Interviewer: The target is a lytic transglycosylase domain-containing protein from Sphingomonadaceae.

Target sequence: MARTSPALAQEFELARCIRRVAGGRTWLEKTLWGLRDQEGGWNGAQILNSDGSFDLGPLQINSRWISRIAVMTDRPAASVRWWLVHDTCFNVDAARWIFLSGLGPRVDYWRAVGAYHSPTVWRQRMYASGVADRLQRRFGPAIFSSRGRIR

Starting minibinder: MSLLDKLFSFNVFGSILIFQERVKNVDPKLLKELKEFEKKFKKLREEAKKSESDELEKKYEKLKKKYRKFVKKYRPFYVDYFGL

This is the structural model for those sequences.
Amino acid sequence: MARTSPALAQEFELARCIRRVAGGRTWLEKTLWGLRDQEGGWNGAQILNSDGSFDLGPLQINSRWISRIAVMTDRPAASVRWWLVHDTCFNVDAARWIFLSGLGPRVDYWRAVGAYHSPTVWRQRMYASGVADRLQRRFGPAIFSSRGRIR
Amino acid sequence: MSLLDKLFSFNVFGSILIFQERVKNVDPKLLKELKEFEKKFKKLREEAKKSESDELEKKYEKLKKKYRKFVKKYRPFYVDYFGL
């Protein structure tokens, strides 16, 4: 069997995790790819921010989430941090949870996309635009309905 | 997926936490019901840490079904989003 390059092996693992976490929901699977392509993270990433926090792993989960995830999962904070950095499926599942936390009672998909990145409205708008571009690059223009929703 | 994996995943407890945050200053009756579900799921999680069984799996699925009905009544999109 031909040897898979390290970058391609990471992409295969990420695809497996995204599919598993999305649980058959194609719109969510595509969303997670859009977020990942926009964030540009990788397994093992620990990127220092100016406020002293870190962005962790392939979907760049901010370290401020560690305490809430530790409480929710009943796991030590140190273990949560390690999994966010090194466990691709855990990182993707955390990203899904964070994204879903931004969704309101009405379908406000692009605000939830923007809220994944920042609580600041202008940063949300820029981020959402970037994710939309990433989605079109990966899946083609047919990904969006006439009203801009993911099919 | 093992019962313990289900009880430590983001699906049930993740939805409970988000739902609690959204209602905590708005609807004290819903908050109380969510805290009762959380308490029951936490009890199952503690039992599963000691020993998993088909009986405990049945208890989980029954409780999840009740929780799913509750969520569907007040936040139906959470059922799909969190895989409830």

Designer: Every structure and outcome here is a computed prediction, with no binding measurements behind it.

Interviewer: The first round is p.Ile18Phe. Ile18, in the binder's second helix, rests against the target's Trp97 and Ser101. What happens?

Designer: The swap brings a large predicted loss, and the binder can no longer be placed reliably. A rigid phenyl ring is probably too bulky for the space beside Trp97.

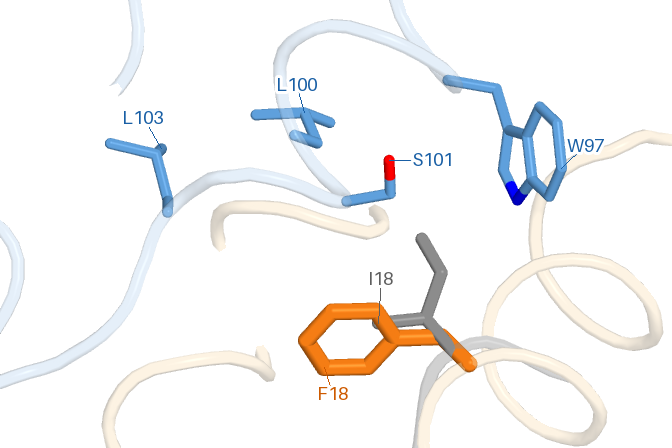
The p.Ile18Phe swap, with the old side chain gray, the new one orange, and target residues Trp97, Leu100, Ser101 and Leu103 blue. These views use one predicted model apiece and draw its polar contacts as dashes; the text counts only contacts that most of the models share.

Interviewer: What about p.Asp80Lys, in the fifth helix? The aspartate lies against target Arg25, with a backbone hydrogen bond between them.

Designer: It is strongly disfavored by the calculation, which finds no dependable arrangement for the complex. Turning a negative charge positive next to an arginine plausibly replaces attraction with repulsion.

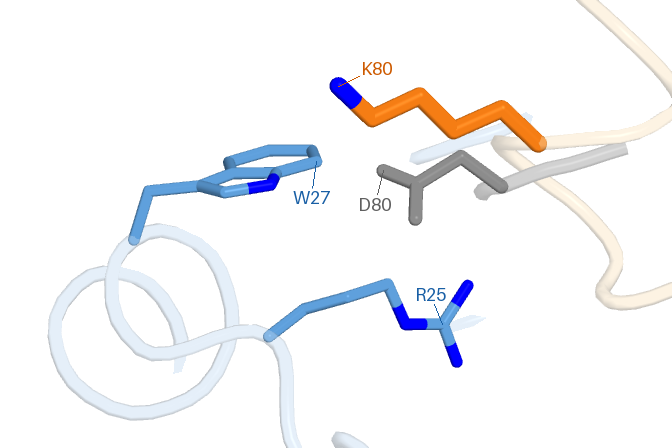
The p.Asp80Lys swap beside target Arg25 and Trp27.

Interviewer: In that same helix, Phe82 contacts the target's Leu100. How does p.Phe82Tyr fare?

Designer: It is predicted to be neutral, so the starting design remains the current lead. Tyrosine keeps the Leu100 contact, suggesting room for its hydroxyl. Elsewhere, binder Phe77 and Asp80 lose their packing against target Gly104 and Arg25, respectively, at no evident net cost.

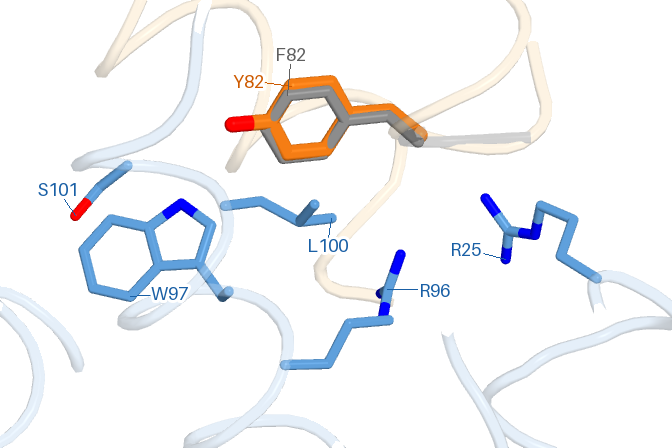
The p.Phe82Tyr swap with target Arg96, Trp97 and Leu100.

Interviewer: Phe13, in the binder's second helix, only grazes target Met72. What does p.Phe13Arg do?

Designer: The modelled interface deteriorates sharply, leaving no trustworthy placement. So faint a contact doesn't explain that. The ring may support the binder's own fold, or a charge may be unwelcome here.

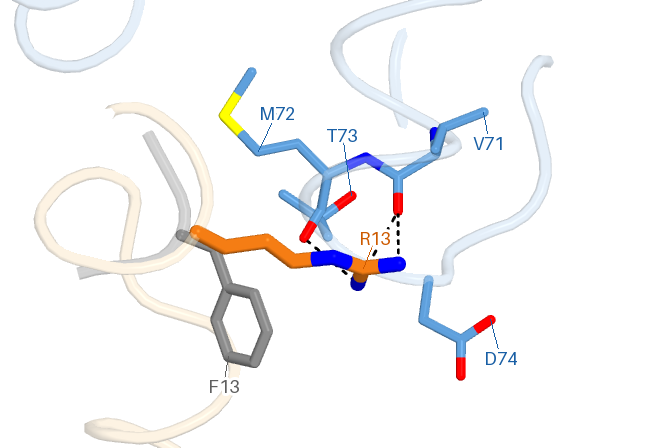
The p.Phe13Arg swap near target Val71, Met72, Thr73 and Asp74.

Interviewer: Next is p.Phe77Glu, in the fifth helix, where the ring lies on Gly104 and Pro105 of a target loop.

Designer: That gives a predicted gain and becomes the current lead. Glutamate just brushes Pro105, so no new contact accounts for it. Perhaps this edge position is exposed enough to suit a side chain that interacts well with water.

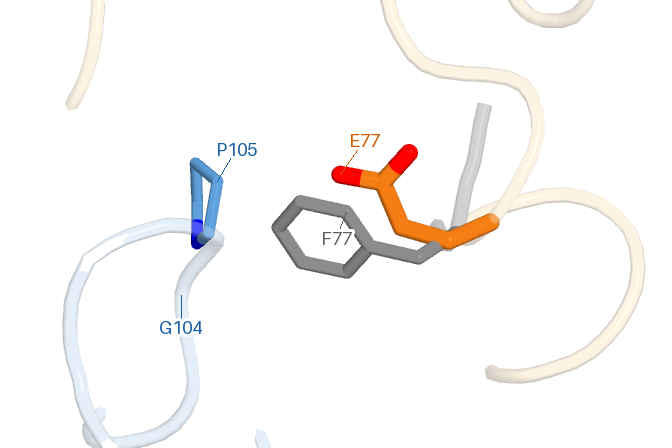
The p.Phe77Glu swap with target Gly104 and Pro105.

Interviewer: Phe10, on a binder loop, sits among the target's Ile69, Met72, Phe90, Asp93, Ala94 and Trp97. What comes of p.Phe10Lys?

Designer: It is predicted to destabilize the complex severely. Lysine forms a salt bridge with Asp93 and touches target Met72, Thr73 and Ala94, but loses Ile69, Phe90 and Trp97. A charge pair apparently cannot make up for a ring filling a largely hydrophobic pocket.

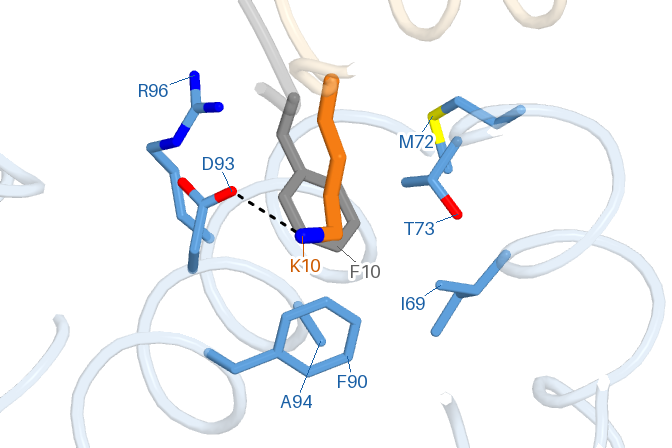
The p.Phe10Lys swap among target Ile69, Met72, Phe90, Asp93 and Ala94.

Interviewer: In the current lead, Arg22 of the second helix hydrogen-bonds to the target backbone at Ser101 and Leu103. And with p.Arg22Leu?

Designer: The prediction is essentially unchanged, and the swap isn't kept. Leucine gives up those bonds and settles against target Pro105. Either the new packing compensates, or the bonds were worth little.

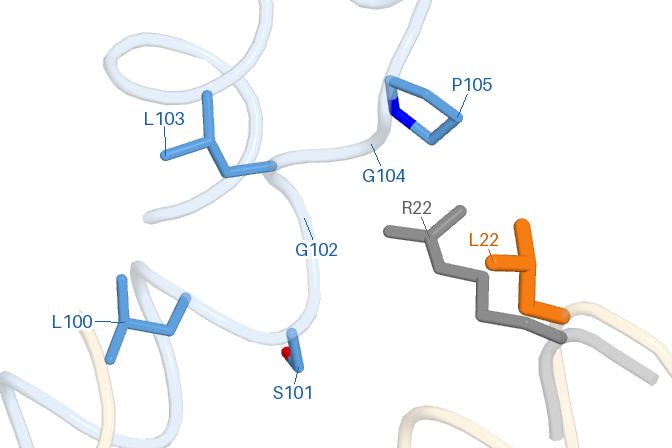
The p.Arg22Leu swap with target Ser101, Leu103 and Pro105.

Interviewer: Suppose that arginine, with the same backbone bonds, undergoes p.Arg22Gln instead.

Designer: The modelled interface improves, and Gln22 joins Glu77 in the current lead. Glutamine only skims target Gly104 and Pro105, so the contacts offer no clear reason. A neutral polar side chain may suit this rim better than either a long charged one or a hydrophobic one.

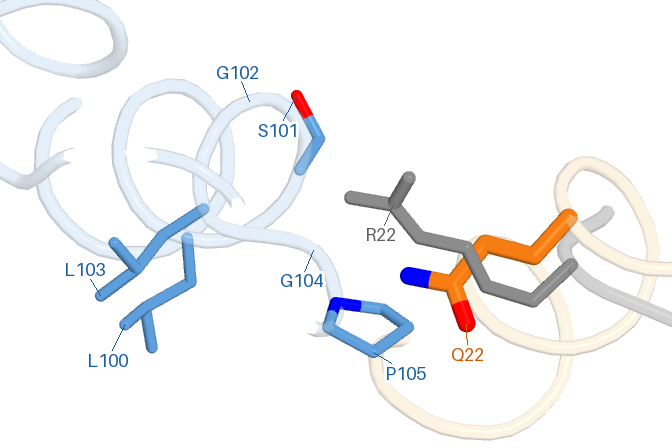
The p.Arg22Gln swap with target Ser101, Leu103, Gly104 and Pro105.

Interviewer: Arg45, in the binder's third helix, hydrogen-bonds to the backbone of target Met72 and leans on target Asp74. What is the effect of p.Arg45Asn?

Designer: A predicted loss. Asparagine hydrogen-bonds to Asp74 but no longer to Met72. Target Arg75 also gains a salt bridge with binder Asp5 while losing its packing with binder Phe8. The new bonds seem a poor substitute for arginine's reach and its positive charge near Asp74.

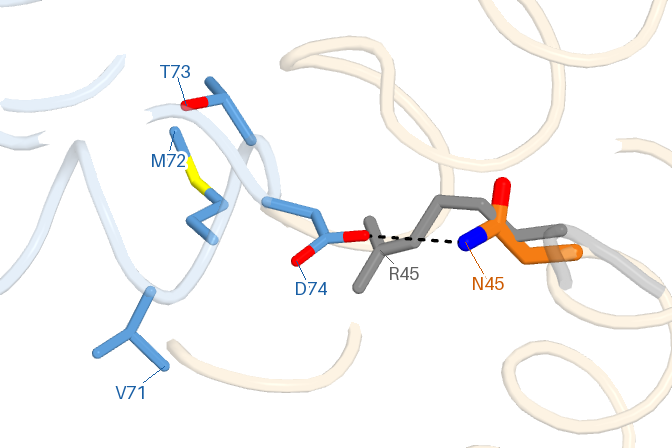
The p.Arg45Asn swap with target Met72, Thr73 and Asp74.

Interviewer: Glutamine is a little longer. How does p.Arg45Gln do in place of that arginine's contacts with Met72 and Asp74?

Designer: It too is predicted to be deleterious, so Arg45 stays. Glutamine finds no consistent partner on the target. Binder Phe8 again loses target Arg75, and binder Tyr81 loses its backbone hydrogen bond with target Arg25. Both amides point to a need for length, charge or both.

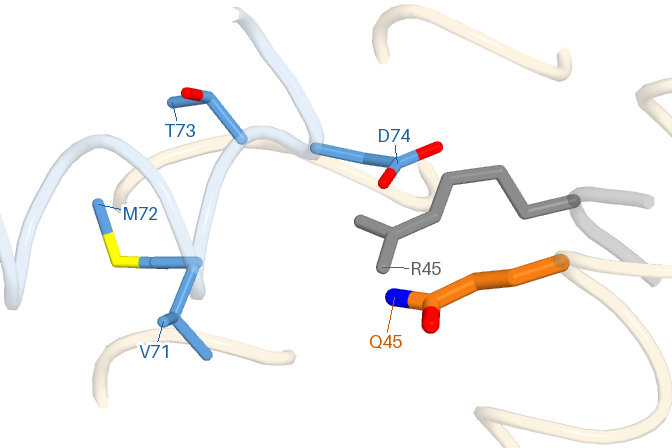
The p.Arg45Gln swap with target Met72, Thr73 and Asp74.

Interviewer: Phe8 itself, in the first helix, lies across the target's Thr73, Asp74 and Arg75. What about p.Phe8Leu?

Designer: The calculation has no real preference, and the current lead stands. Leucine touches the same residues only lightly, which suggests that the ring's packing contributes little on this polar stretch.

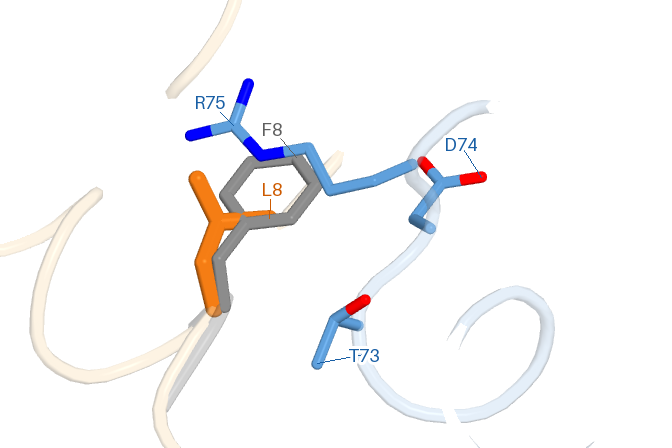
The p.Phe8Leu swap beside target Thr73, Asp74 and Arg75.

Interviewer: And p.Phe8Gln, replacing that same ring over Thr73, Asp74 and Arg75?

Designer: This one is predicted to stabilize the complex and is carried forward. Glutamine fits against Thr73 and Arg75, and hydrogen-bonds to Arg75 and the Asp74 backbone. Binder Tyr81 loses its backbone bond with target Arg25. The gain likely comes from the amide satisfying polar groups that neither phenylalanine nor leucine can.

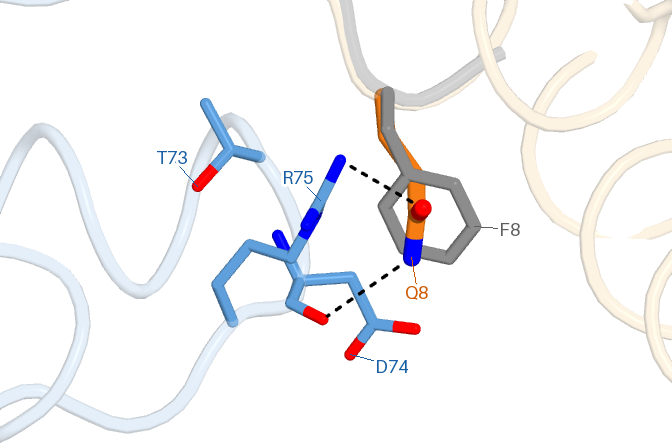
The p.Phe8Gln swap beside target Thr73, Asp74 and Arg75.

Interviewer: Gly83, in a binder loop, makes only glancing contact with target Arg25. How does p.Gly83Asp turn out?

Designer: As a large predicted loss, with no reliable model of the bound state. An acid near an arginine looks attractive, and the contacts don't explain the result. Glycine may permit a backbone shape or a close approach that aspartate cannot.

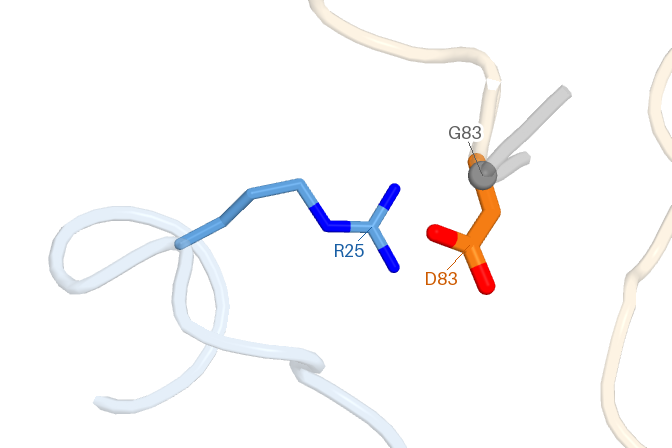
The p.Gly83Asp swap near target Arg25.

Interviewer: The next round is p.Tyr78Gln. This fifth-helix tyrosine lightly touches the target's Leu100, Leu103 and Gly104.

Designer: The swap is heavily disfavored by the calculation, and the binder's position becomes uncertain. Those slight contacts hardly account for it. The ring might brace the binder or shield neighboring hydrophobic contacts from water.

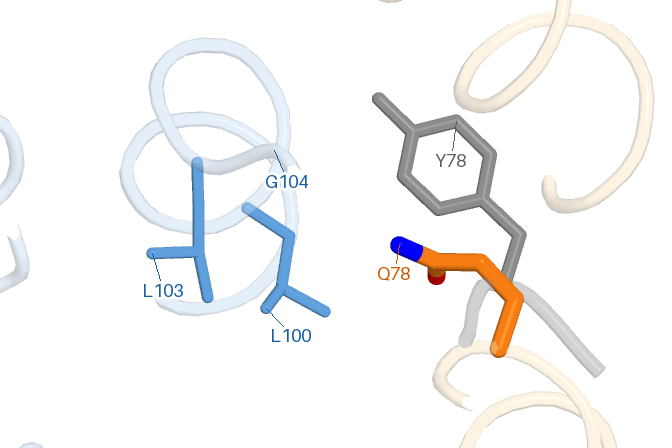
The p.Tyr78Gln swap with target Leu100, Leu103 and Gly104.

Interviewer: Further along that helix, Tyr81 nestles against target Trp27, Leu100 and Leu103, and has a backbone hydrogen bond with target Arg96. What does p.Tyr81Phe change?

Designer: It is predicted to be neutral, so tyrosine stays. Phenylalanine preserves those contacts and restores the backbone bond with target Arg25. The hydroxyl appears dispensable.

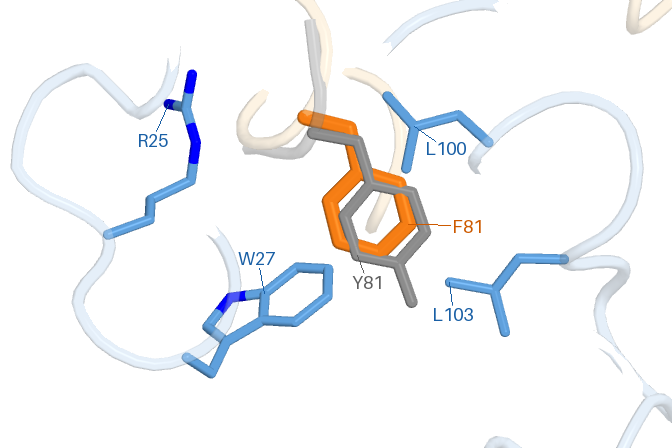
The p.Tyr81Phe swap among target Arg25, Trp27, Leu100 and Leu103.

Interviewer: Leu17, in the binder's second helix, rests on target Met72. What happens with p.Leu17Ala?

Designer: The modelled interface neither improves nor deteriorates appreciably, and leucine is retained. Alanine scarcely reaches target Met72 and Trp97, so the larger side chain's packing is probably secondary.

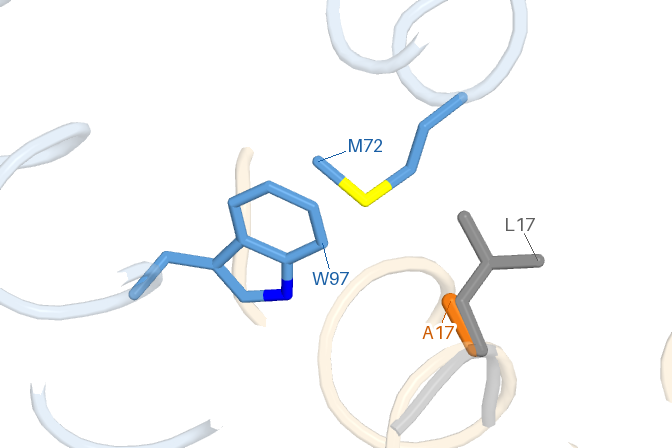
The p.Leu17Ala swap with target Met72 and Trp97.

Interviewer: What of p.Tyr81Asp, replacing the ring that meets target Trp27, Leu100 and Leu103?

Designer: It is predicted to be strongly deleterious. Aspartate leaves that patch for a salt bridge with target Arg25. Elsewhere, binder Glu21 pairs with target Arg68, and binder Phe82 meets target Arg96. Binder Gln8 loses target Thr73, while binder Asn11 and Asp80 lose their hydrogen bonds with Arg96 and Arg25, respectively. Removing a hydrophobic anchor seems to shift the whole interface.

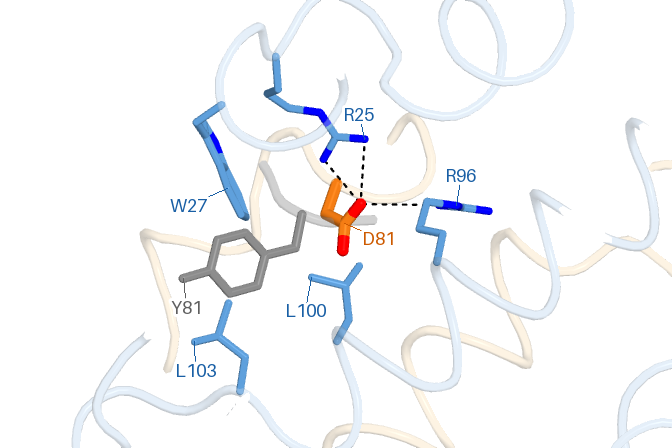
The p.Tyr81Asp swap among target Arg25, Trp27, Arg96, Leu100 and Leu103.

Interviewer: Which design comes out best overall?

Designer: The one carrying p.Phe8Gln/p.Arg22Gln/p.Phe77Glu. It shows a large predicted gain over the start, and its interface is modelled with confidence.

Final sequence: MSLLDKLQSFNVFGSILIFQEQVKNVDPKLLKELKEFEKKFKKLREEAKKSESDELEKKYEKLKKKYRKFVKKYRPEYVDYFGL

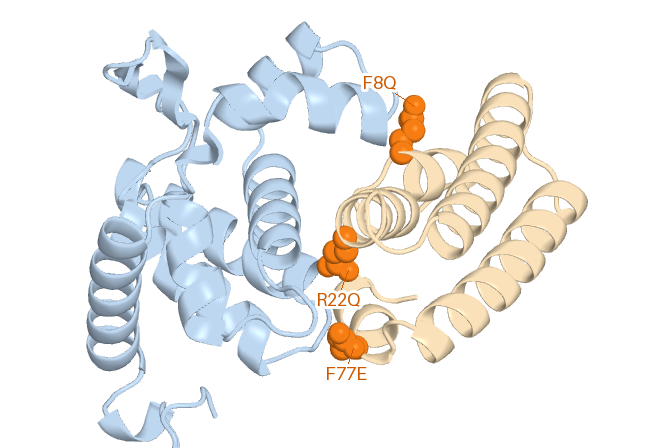
The whole final complex, with the target pale blue, the binder pale orange, and the side chains changed by p.Phe8Gln/p.Arg22Gln/p.Phe77Glu as orange spheres.

Interviewer: So what does this target want from a binder?

Designer: The predictions favor aromatic anchors on its hydrophobic patches: binder Phe10 in the pocket lined by target Ile69, Phe90 and Trp97, and tyrosine or phenylalanine at binder position 81 against target Trp27, Leu100 and Leu103. Beside target Trp97, they prefer Ile18 to a bulkier ring.

Around that core, they favor complementary charges, with binder Arg45 near target Asp74 and binder Asp80 near target Arg25. Polar side chains do well at the edges: binder Gln8 hydrogen-bonding to target Asp74 and Arg75, and, for less clear reasons, binder Gln22 and Glu77 near target Pro105.

The calculation disfavors trading either anchor for a salt bridge, shortening Arg45 to an amide, or reversing the charge of Asp80. It also favors keeping binder Phe13, Tyr78 and Gly83. They hardly contact the target, yet the one swap tried at each brings a large predicted loss.